The target is a bacterial DUF503 domain-containing protein, possibly just one domain of it. The site is a mostly helical surface that mixes hydrophobic and polar side chains with several positive charges, and the binder is an antibody Fv.

Target sequence: MVIGAATFELEITDGVTLKDKRQVVRSLLDRLRHQLRVAAAEVDDLNSRQFATIAVVTVSNKDAVVHRTLAYANTLVTSEPRVQVMDFRTEIL

Starting design: VH: QVQLVESGGGVVQPGRSLRLSCAASGFTFSDYLMHWVRQTTGKGLEWVAIILLDGSDKYYADSVKGRLTISRDNSKNTLYLQMNSLRVEDTALYYCARSEPFYDSDTWGFDIWGQGTMVTVSS VL: DIQMTQSPSTLSASVGDRVTITCRASQSDEDGLAWYQQKPGKAPNLLIYKASNLASGVPSRFSGSGSGTEFTLTISSLQPDDFATYYCQQMLLPSTFGQGTRVEIK

Predicted starting complex, target first:
Amino acid sequence: MVIGAATFELEITDGVTLKDKRQVVRSLLDRLRHQLRVAAAEVDDLNSRQFATIAVVTVSNKDAVVHRTLAYANTLVTSEPRVQVMDFRTEIL
Amino acid sequence: QVQLVESGGGVVQPGRSLRLSCAASGFTFSDYLMHWVRQTTGKGLEWVAIILLDGSDKYYADSVKGRLTISRDNSKNTLYLQMNSLRVEDTALYYCARSEPFYDSDTWGFDIWGQGTMVTVSS
Amino acid sequence: DIQMTQSPSTLSASVGDRVTITCRASQSDEDGLAWYQQKPGKAPNLLIYKASNLASGVPSRFSGSGSGTEFTLTISSLQPDDFATYYCQQMLLPSTFGQGTRVEIK
Repeated sequence: MVIGAATFELEITDGVTLKDKRQVVRSLLDRLRHQLRVAAAEVDDLNSRQFATIAVVTVSNKDAVVHRTLAYANTLVTSEPRVQVMDFRTEIL
Repeated sequence: QVQLVESGGGVVQPGRSLRLSCAASGFTFSDYLMHWVRQTTGKGLEWVAIILLDGSDKYYADSVKGRLTISRDNSKNTLYLQMNSLRVEDTALYYCARSEPFYDSDTWGFDIWGQGTMVTVSS
Repeated sequence: DIQMTQSPSTLSASVGDRVTITCRASQSDEDGLAWYQQKPGKAPNLLIYKASNLASGVPSRFSGSGSGTEFTLTISSLQPDDFATYYCQQMLLPSTFGQGTRVEIK
């Protein structure tokens, strides 16, 4: 069993309301869940208008599947124009 | 039987638009990642674009970014390529292809291709 | 972007020969590589996925190897049906193909 986790520290580029930040984050989490079938959540900076920390978790019996899923998650998040990725970390458990 | 069939190719002048379609049958279309790949004698196979399962996430080769748009309609089992501002170098045979979602399997090749639809951009 | 360089561009060989085609990636690709066979007038067919796994229905004379930046496709005993063009493909985004290797028999 291979468990992979990734954490993204994000800056919301528009610098708008907390409601607008939450809409962007909800959009990312929904797409991560639906497109890649990962578990995903906002895990820090919940009340910040400018910043968000999100995490994803995936599991497989194969290392390569986990690594590829996390690579696609990184592509999905970094391709979102409404955020800037400040930090990206992965961990294999 | 699993099948992909492209349509919509033709001869167009530079700067014009064209829309390609790819009809899927024999499999659960919404479970697969879908791609466009084009082929010329000079450059061989060139990957053009991918669209993820529900269609909200798309990625493109740099050569077509901003001009070509991939989309899918899962209710009609159809993949599309909207081609705008066409250039002579977009002349190619355009294939659609599927790949398995990587979270279900480690079989990451394009296992089913259409036979292609020809796009010619010239005056 | 990862660029894929195939060699040779064209290869002439006799039936029964061992044939090797090389694909080099500009950056390491841990997810492996796909190989395709394309005959004139036909769409490509998947031969090898994840660098070394035979796709369903592919004859055992085909094999793939390699990791990191260098990958090979080997045909252990060339048959007349193997006249075709072969492409490698890296599967990260954006995906890229090698430029192809045309195998001529006789």

Every structure and outcome here comes from prediction, and nothing was measured. Numbering is sequential along each chain. Binder residues are labelled heavy or light, and all others belong to the target.

At the start, the CDR-H2 loop hydrogen-bonds to Gln35 and forms a salt bridge with Arg31. CDR-H3 covers Leu36, Arg37 and the stretch from Lys62 to Tyr72, while the light chain meets Arg68, Tyr72 and Thr75. Each round is made from, and compared with, the parent sequence, meaning the best design so far.

## Round 1: heavy Y103I

Heavy Y103I, in CDR-H3, ranks about level with the parent sequence, which is retained. The tyrosine rests against Leu36 and Arg37 and hydrogen-bonds to the latter, whereas isoleucine only grazes Arg37 and Val65. Packing at Ser79 and Lys62 also goes, but new CDR-H2 packing on Gln35 and Arg37 may compensate.

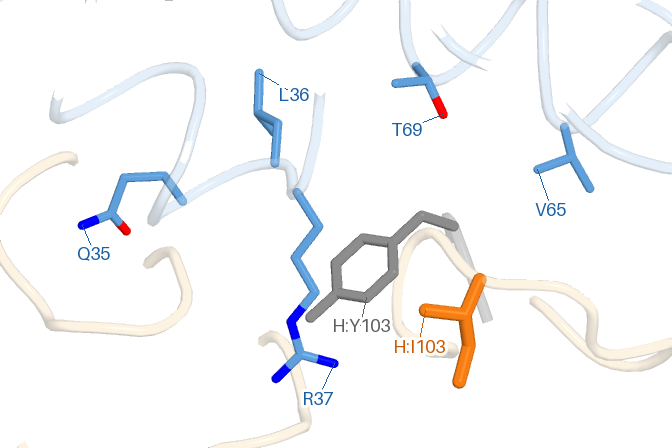
Heavy Y103I, with the old side chain in gray, the new one in orange and target residues, including Leu36, Arg37 and Val65, in blue. Throughout, dashed lines are the polar contacts of just the one model drawn; the text goes by what most predictions agree on, which may be fewer bonds.

## Round 2: heavy W108F

Heavy W108F, in CDR-H3, gives a predicted gain and is carried forward. Phenylalanine covers Ala64, Val65 and Arg68 just as tryptophan does. Heavy Leu33 now reaches Tyr72 and heavy Leu53 reaches Arg37, although heavy Tyr103 leaves Leu36. The smaller ring may let neighbouring loops settle closer.

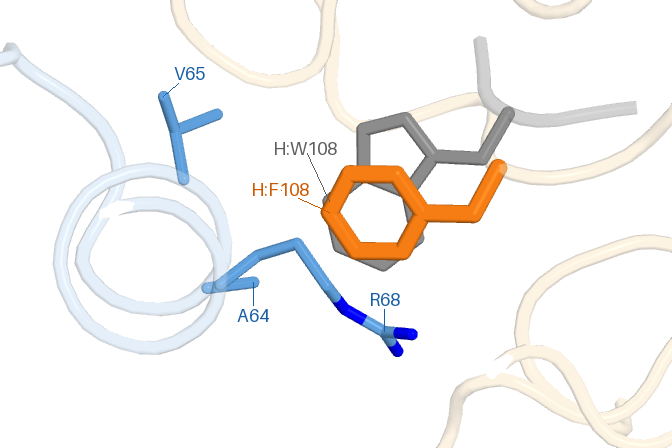
Heavy W108F beside target Ala64, Val65 and Arg68.

## Round 3: heavy F102Y

With heavy F102Y, in CDR-H3, the modelled interface deteriorates sharply. The parent's phenylalanine lies among Leu36, Arg68, Thr69 and Tyr72, but the variant cannot be placed reliably on the target. Tyrosine adds only a hydroxyl, which suggests that this spot lacks either room or a partner for a polar group.

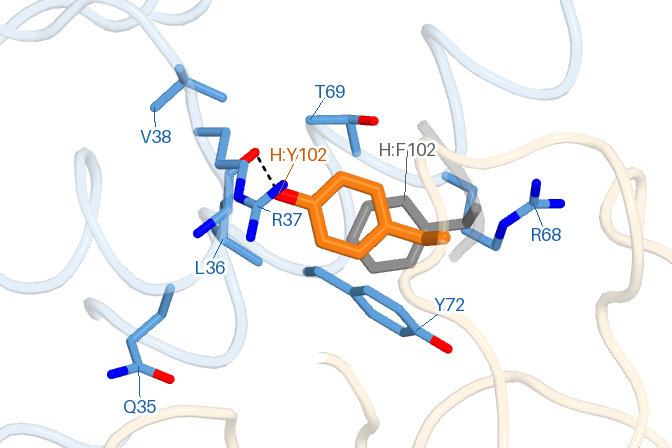
Heavy F102Y with target residues including Leu36, Arg68, Thr69 and Tyr72.

## Round 4: light P94R

Light P94R, in CDR-L3, is far superior by the score and joins the parent sequence. Neither proline nor arginine keeps a stable contact with the target. A backbone hydrogen bond appears elsewhere, between heavy Ser30 and Arg37. Replacing a rigid proline may act indirectly through loop shape, but the contacts do not explain so large a gain.

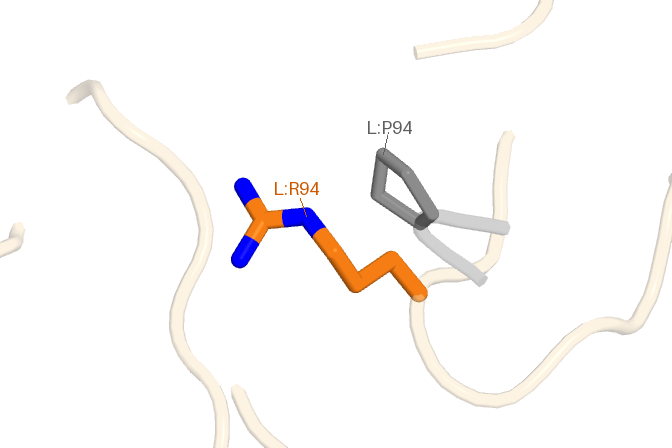
Light P94R, with no target residue near enough to be drawn.

## Round 5: heavy F102G

Heavy F102G ranks far worse than the parent sequence. Glycine removes the ring that lies against Leu36, Thr69 and Tyr72, and no dependable binding arrangement emerges. Lost hydrophobic packing and a more flexible CDR-H3 are both plausible causes.

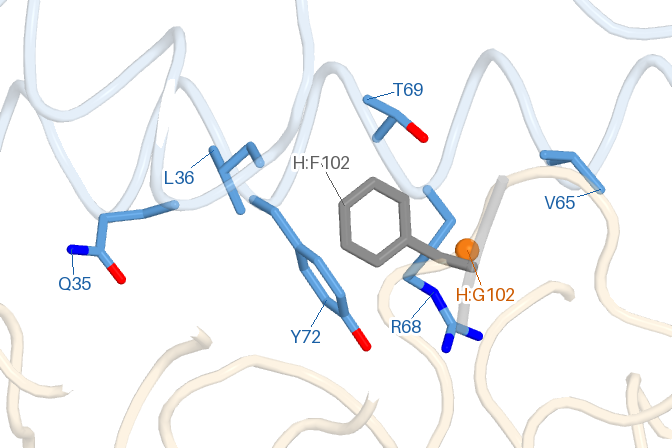
Heavy F102G near target Leu36, Thr69 and Tyr72.

## Round 6: heavy D54N

A large predicted loss follows heavy D54N, in CDR-H2. Asparagine preserves the aspartate's hydrogen bonds and packing with Gln35, while heavy Tyr103 loses its hydrogen bond to Arg37. That hardly accounts for the drop, since round 1 gives up the same bond without penalty. The negative charge itself may matter near this arginine-rich surface.

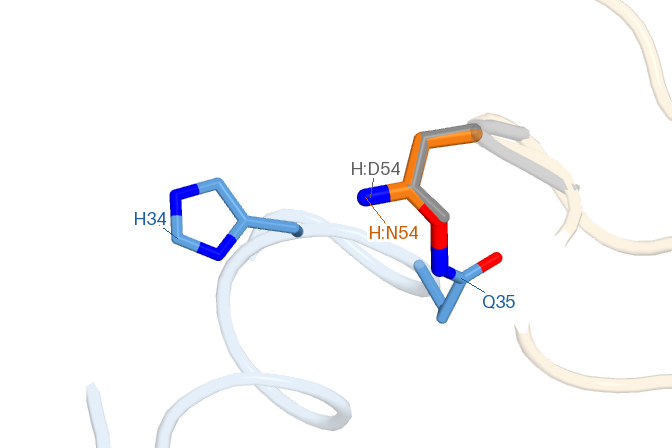
Heavy D54N beside target His34 and Gln35.

## Round 7: light M91D

Light M91D, in CDR-L3, is inferior by the score. Light Met91 makes a backbone hydrogen bond with Arg68, whereas aspartate only brushes Arg68 and Tyr72. The salt bridge from light Asp29 to Arg68 also disappears. An acid near an arginine looks attractive, yet here it seems to disturb an existing arrangement.

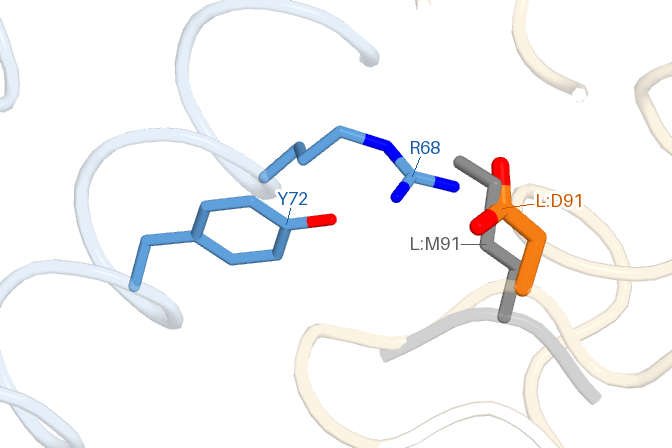
Light M91D with target Arg68 and Tyr72.

## Round 8: heavy F102L/light G32F

The pair heavy F102L/light G32F, in CDR-H3 and CDR-L1, ranks worse. Leucine keeps Leu36 and Tyr72 but not Thr69, and both it and heavy Pro101 gain backbone hydrogen bonds with Arg68. The new phenylalanine leans on His67 and Arg68, where glycine made little contact.

In exchange, Arg68 loses its bonds to light Asp29 and light Met91, and heavy Tyr59 leaves Thr75. The new contacts apparently fail to repay these losses, though neither mutation can be blamed alone.

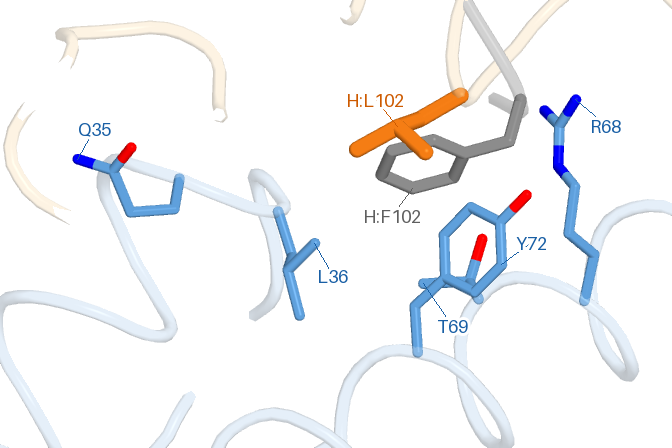
Heavy F102L among target Leu36, Arg68, Thr69 and Tyr72.

## Round 9: light G32A

Under light G32A the modelled interface deteriorates greatly. Glycine just skims Arg68, and alanine makes no lasting target contact. Once again, light Asp29 and light Met91 lose their bonds to Arg68. Both variants at this position share that loss, suggesting that glycine allows a spacing or backbone shape that even a methyl group upsets.

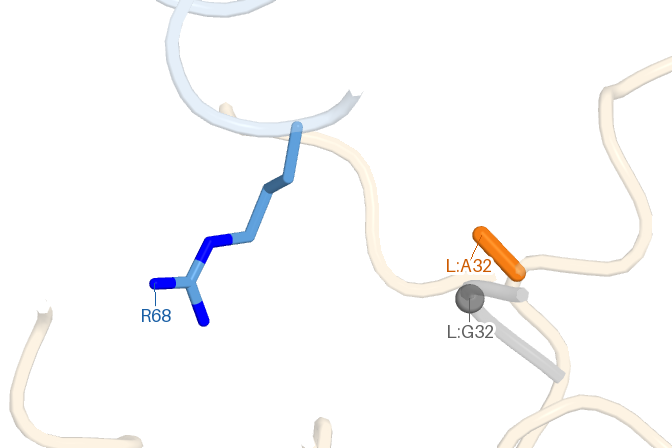
Light G32A near target Arg68.

## Round 10: light L93Y

Light L93Y, in CDR-L3, is far inferior by the score. Leucine nestles against Tyr72 and Thr75, while tyrosine scarcely meets either, and added packing between heavy Phe102 and Arg68 does not offset this. A branched aliphatic side chain probably fits this helical surface better than a longer, flat ring.

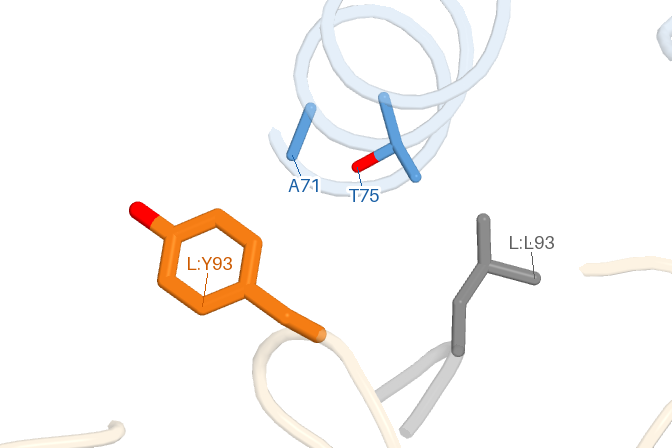
Light L93Y beside target Ala71 and Thr75, with the old binder laid onto the new pose.

## Round 11: heavy L53H

Heavy L53H, in CDR-H2, brings a large predicted loss. Leucine has a backbone hydrogen bond with Gln35 and lies against Gln35 and Arg37. The histidine variant yields no trustworthy complex, so the cause is uncertain, but a rigid polar ring may be a poor substitute for that packing.

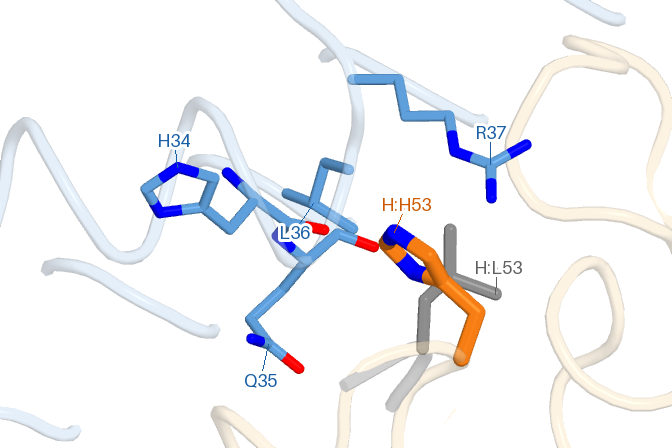
Heavy L53H laid onto the earlier design's pose, near target His34, Gln35, Leu36 and Arg37.

## Round 12: heavy F102D

The design with heavy F102D ranks far worse. A short, charged side chain replaces the ring that contacts Leu36, Thr69 and Tyr72, and the binder finds no convincing placement. Stripping water from a carboxylate is costly, and nearby Arg68 apparently cannot make up for it.

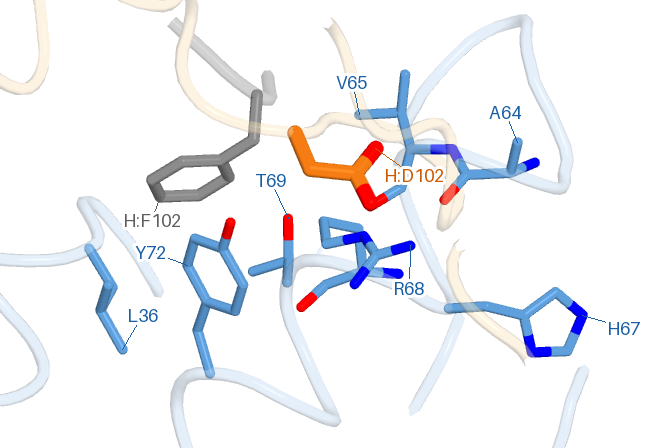
Heavy F102D laid onto the earlier design's pose, with target Leu36, Arg68, Thr69 and Tyr72.

## Round 13: heavy Y103G

With heavy Y103G the modelled interface improves, and the mutation is kept. Tyrosine's packing and hydrogen bond with Arg37 give way to faint contact with Ser60 and Val65, so the contacts do not explain the gain. Because isoleucine was neutral here in an earlier parent, glycine's backbone freedom is one possible cause.

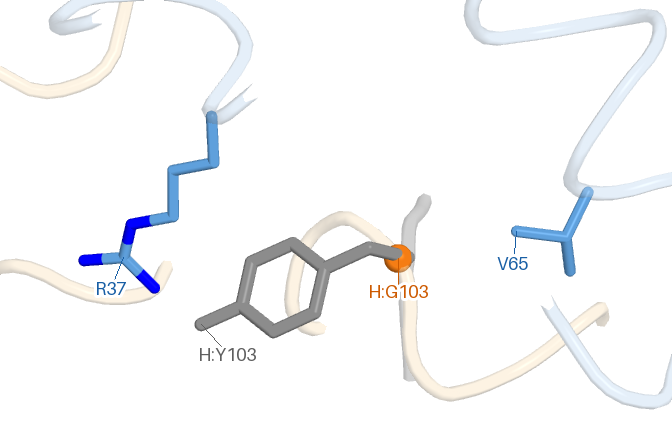
Heavy Y103G with target Arg37 and Val65.

## Round 14: heavy D57E

Heavy D57E, in CDR-H2, proves far inferior by the score. Glutamate retains the salt bridge with Arg31 and the packing against Gln35 and Leu76. It no longer packs against Arg31, however, and heavy Gly55 loses a backbone hydrogen bond with Gln35. With charge unchanged, the extra methylene may be displacing a closely fitted loop.

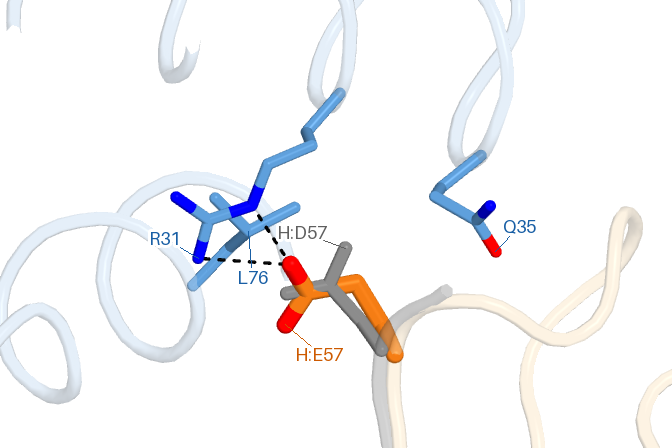
Heavy D57E beside target Arg31, Gln35 and Leu76.

## Round 15: heavy F102P/G103F

Heavy F102P/G103F ranks better and becomes the parent sequence. Proline keeps the old ring's contacts with Thr69 and Tyr72 and adds Arg68, while heavy Phe103 takes over Leu36 and covers Arg37. Heavy Asp57 gains a hydrogen bond to Gln35, though heavy Ser30 and heavy Leu53 release Arg37 and heavy Leu33 leaves Tyr72.

The new residues appear to share out the hydrophobic surface between them. Neither is tested alone, so the credit belongs to the pair.

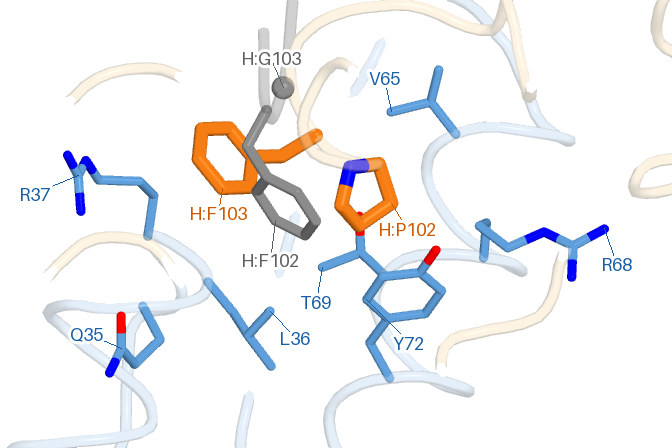
Heavy F102P/G103F with target Leu36, Arg37, Arg68, Thr69 and Tyr72, the old binder laid onto the new pose.

## Round 16: heavy P102S

Heavy P102S produces a predicted loss. Proline sits against Arg68, Thr69 and Tyr72, whereas serine holds no consistent contact. CDR-H2 gains packing at Gln35 and Arg37, but heavy Asp57 loses its hydrogen bond to Gln35. As with the earlier variants here, a preference for nonpolar packing fits the result, and proline's rigidity may also help.

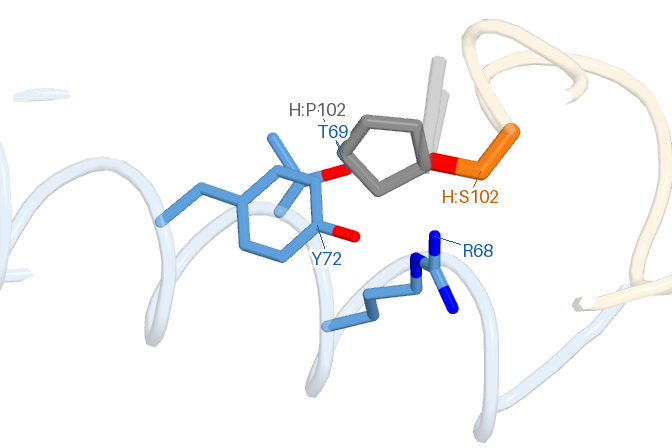
Heavy P102S near target Arg68, Thr69 and Tyr72.

## Round 17: light D29I

Light D29I, in CDR-L1, ranks worse, so the parent sequence stands. Aspartate forms a salt bridge with Arg68, while isoleucine has no persistent target contact. Heavy Leu33 regains Tyr72, but that packing seems too little to replace the charge pair.

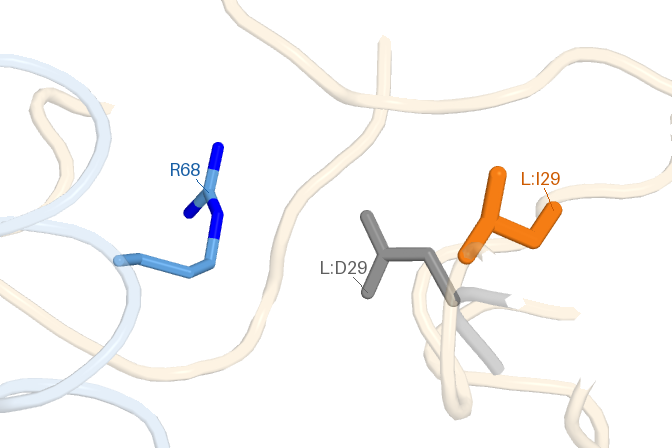
Light D29I with target Arg68.

## What the target asks of a binder

The best design is the one from round 15. It carries heavy F102P/Y103F/W108F and light P94R, ranks far better than the start, and has a confidently predicted interface.

Final design: VH: QVQLVESGGGVVQPGRSLRLSCAASGFTFSDYLMHWVRQTTGKGLEWVAIILLDGSDKYYADSVKGRLTISRDNSKNTLYLQMNSLRVEDTALYYCARSEPPFDSDTFGFDIWGQGTMVTVSS VL: DIQMTQSPSTLSASVGDRVTITCRASQSDEDGLAWYQQKPGKAPNLLIYKASNLASGVPSRFSGSGSGTEFTLTISSLQPDDFATYYCQQMLLRSTFGQGTRVEIK

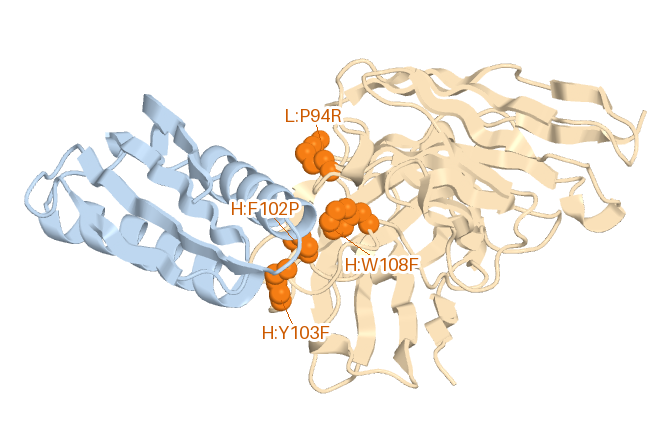
The whole final complex, with the target in pale blue, the binder in pale orange and side chains that differ from the start as orange spheres.

Around Arg31 and Gln35, the predictions favor an unchanged CDR-H2, with leucine at heavy 53 and aspartates at heavy 54 and 57. Even conservative changes to the charge or length of these acids bring large predicted losses.

Across Leu36 and the helix from Ala64 to Tyr72, they favor nonpolar CDR-H3 side chains: proline at heavy 102 paired with phenylalanine at heavy 103, and phenylalanine over tryptophan at heavy 108. Heavy 103 tolerates variety, whereas glycine and polar or charged groups are best avoided at heavy 102.

In the light chain, the predictions favor holding Arg68 with light Asp29 and light Met91, keeping glycine at light 32, and setting leucine rather than tyrosine at light 93 against Tyr72 and Thr75. Every variant that breaks the Arg68 salt bridge ranks worse. Arginine is strongly preferred to proline at light 94, for reasons the contacts leave open.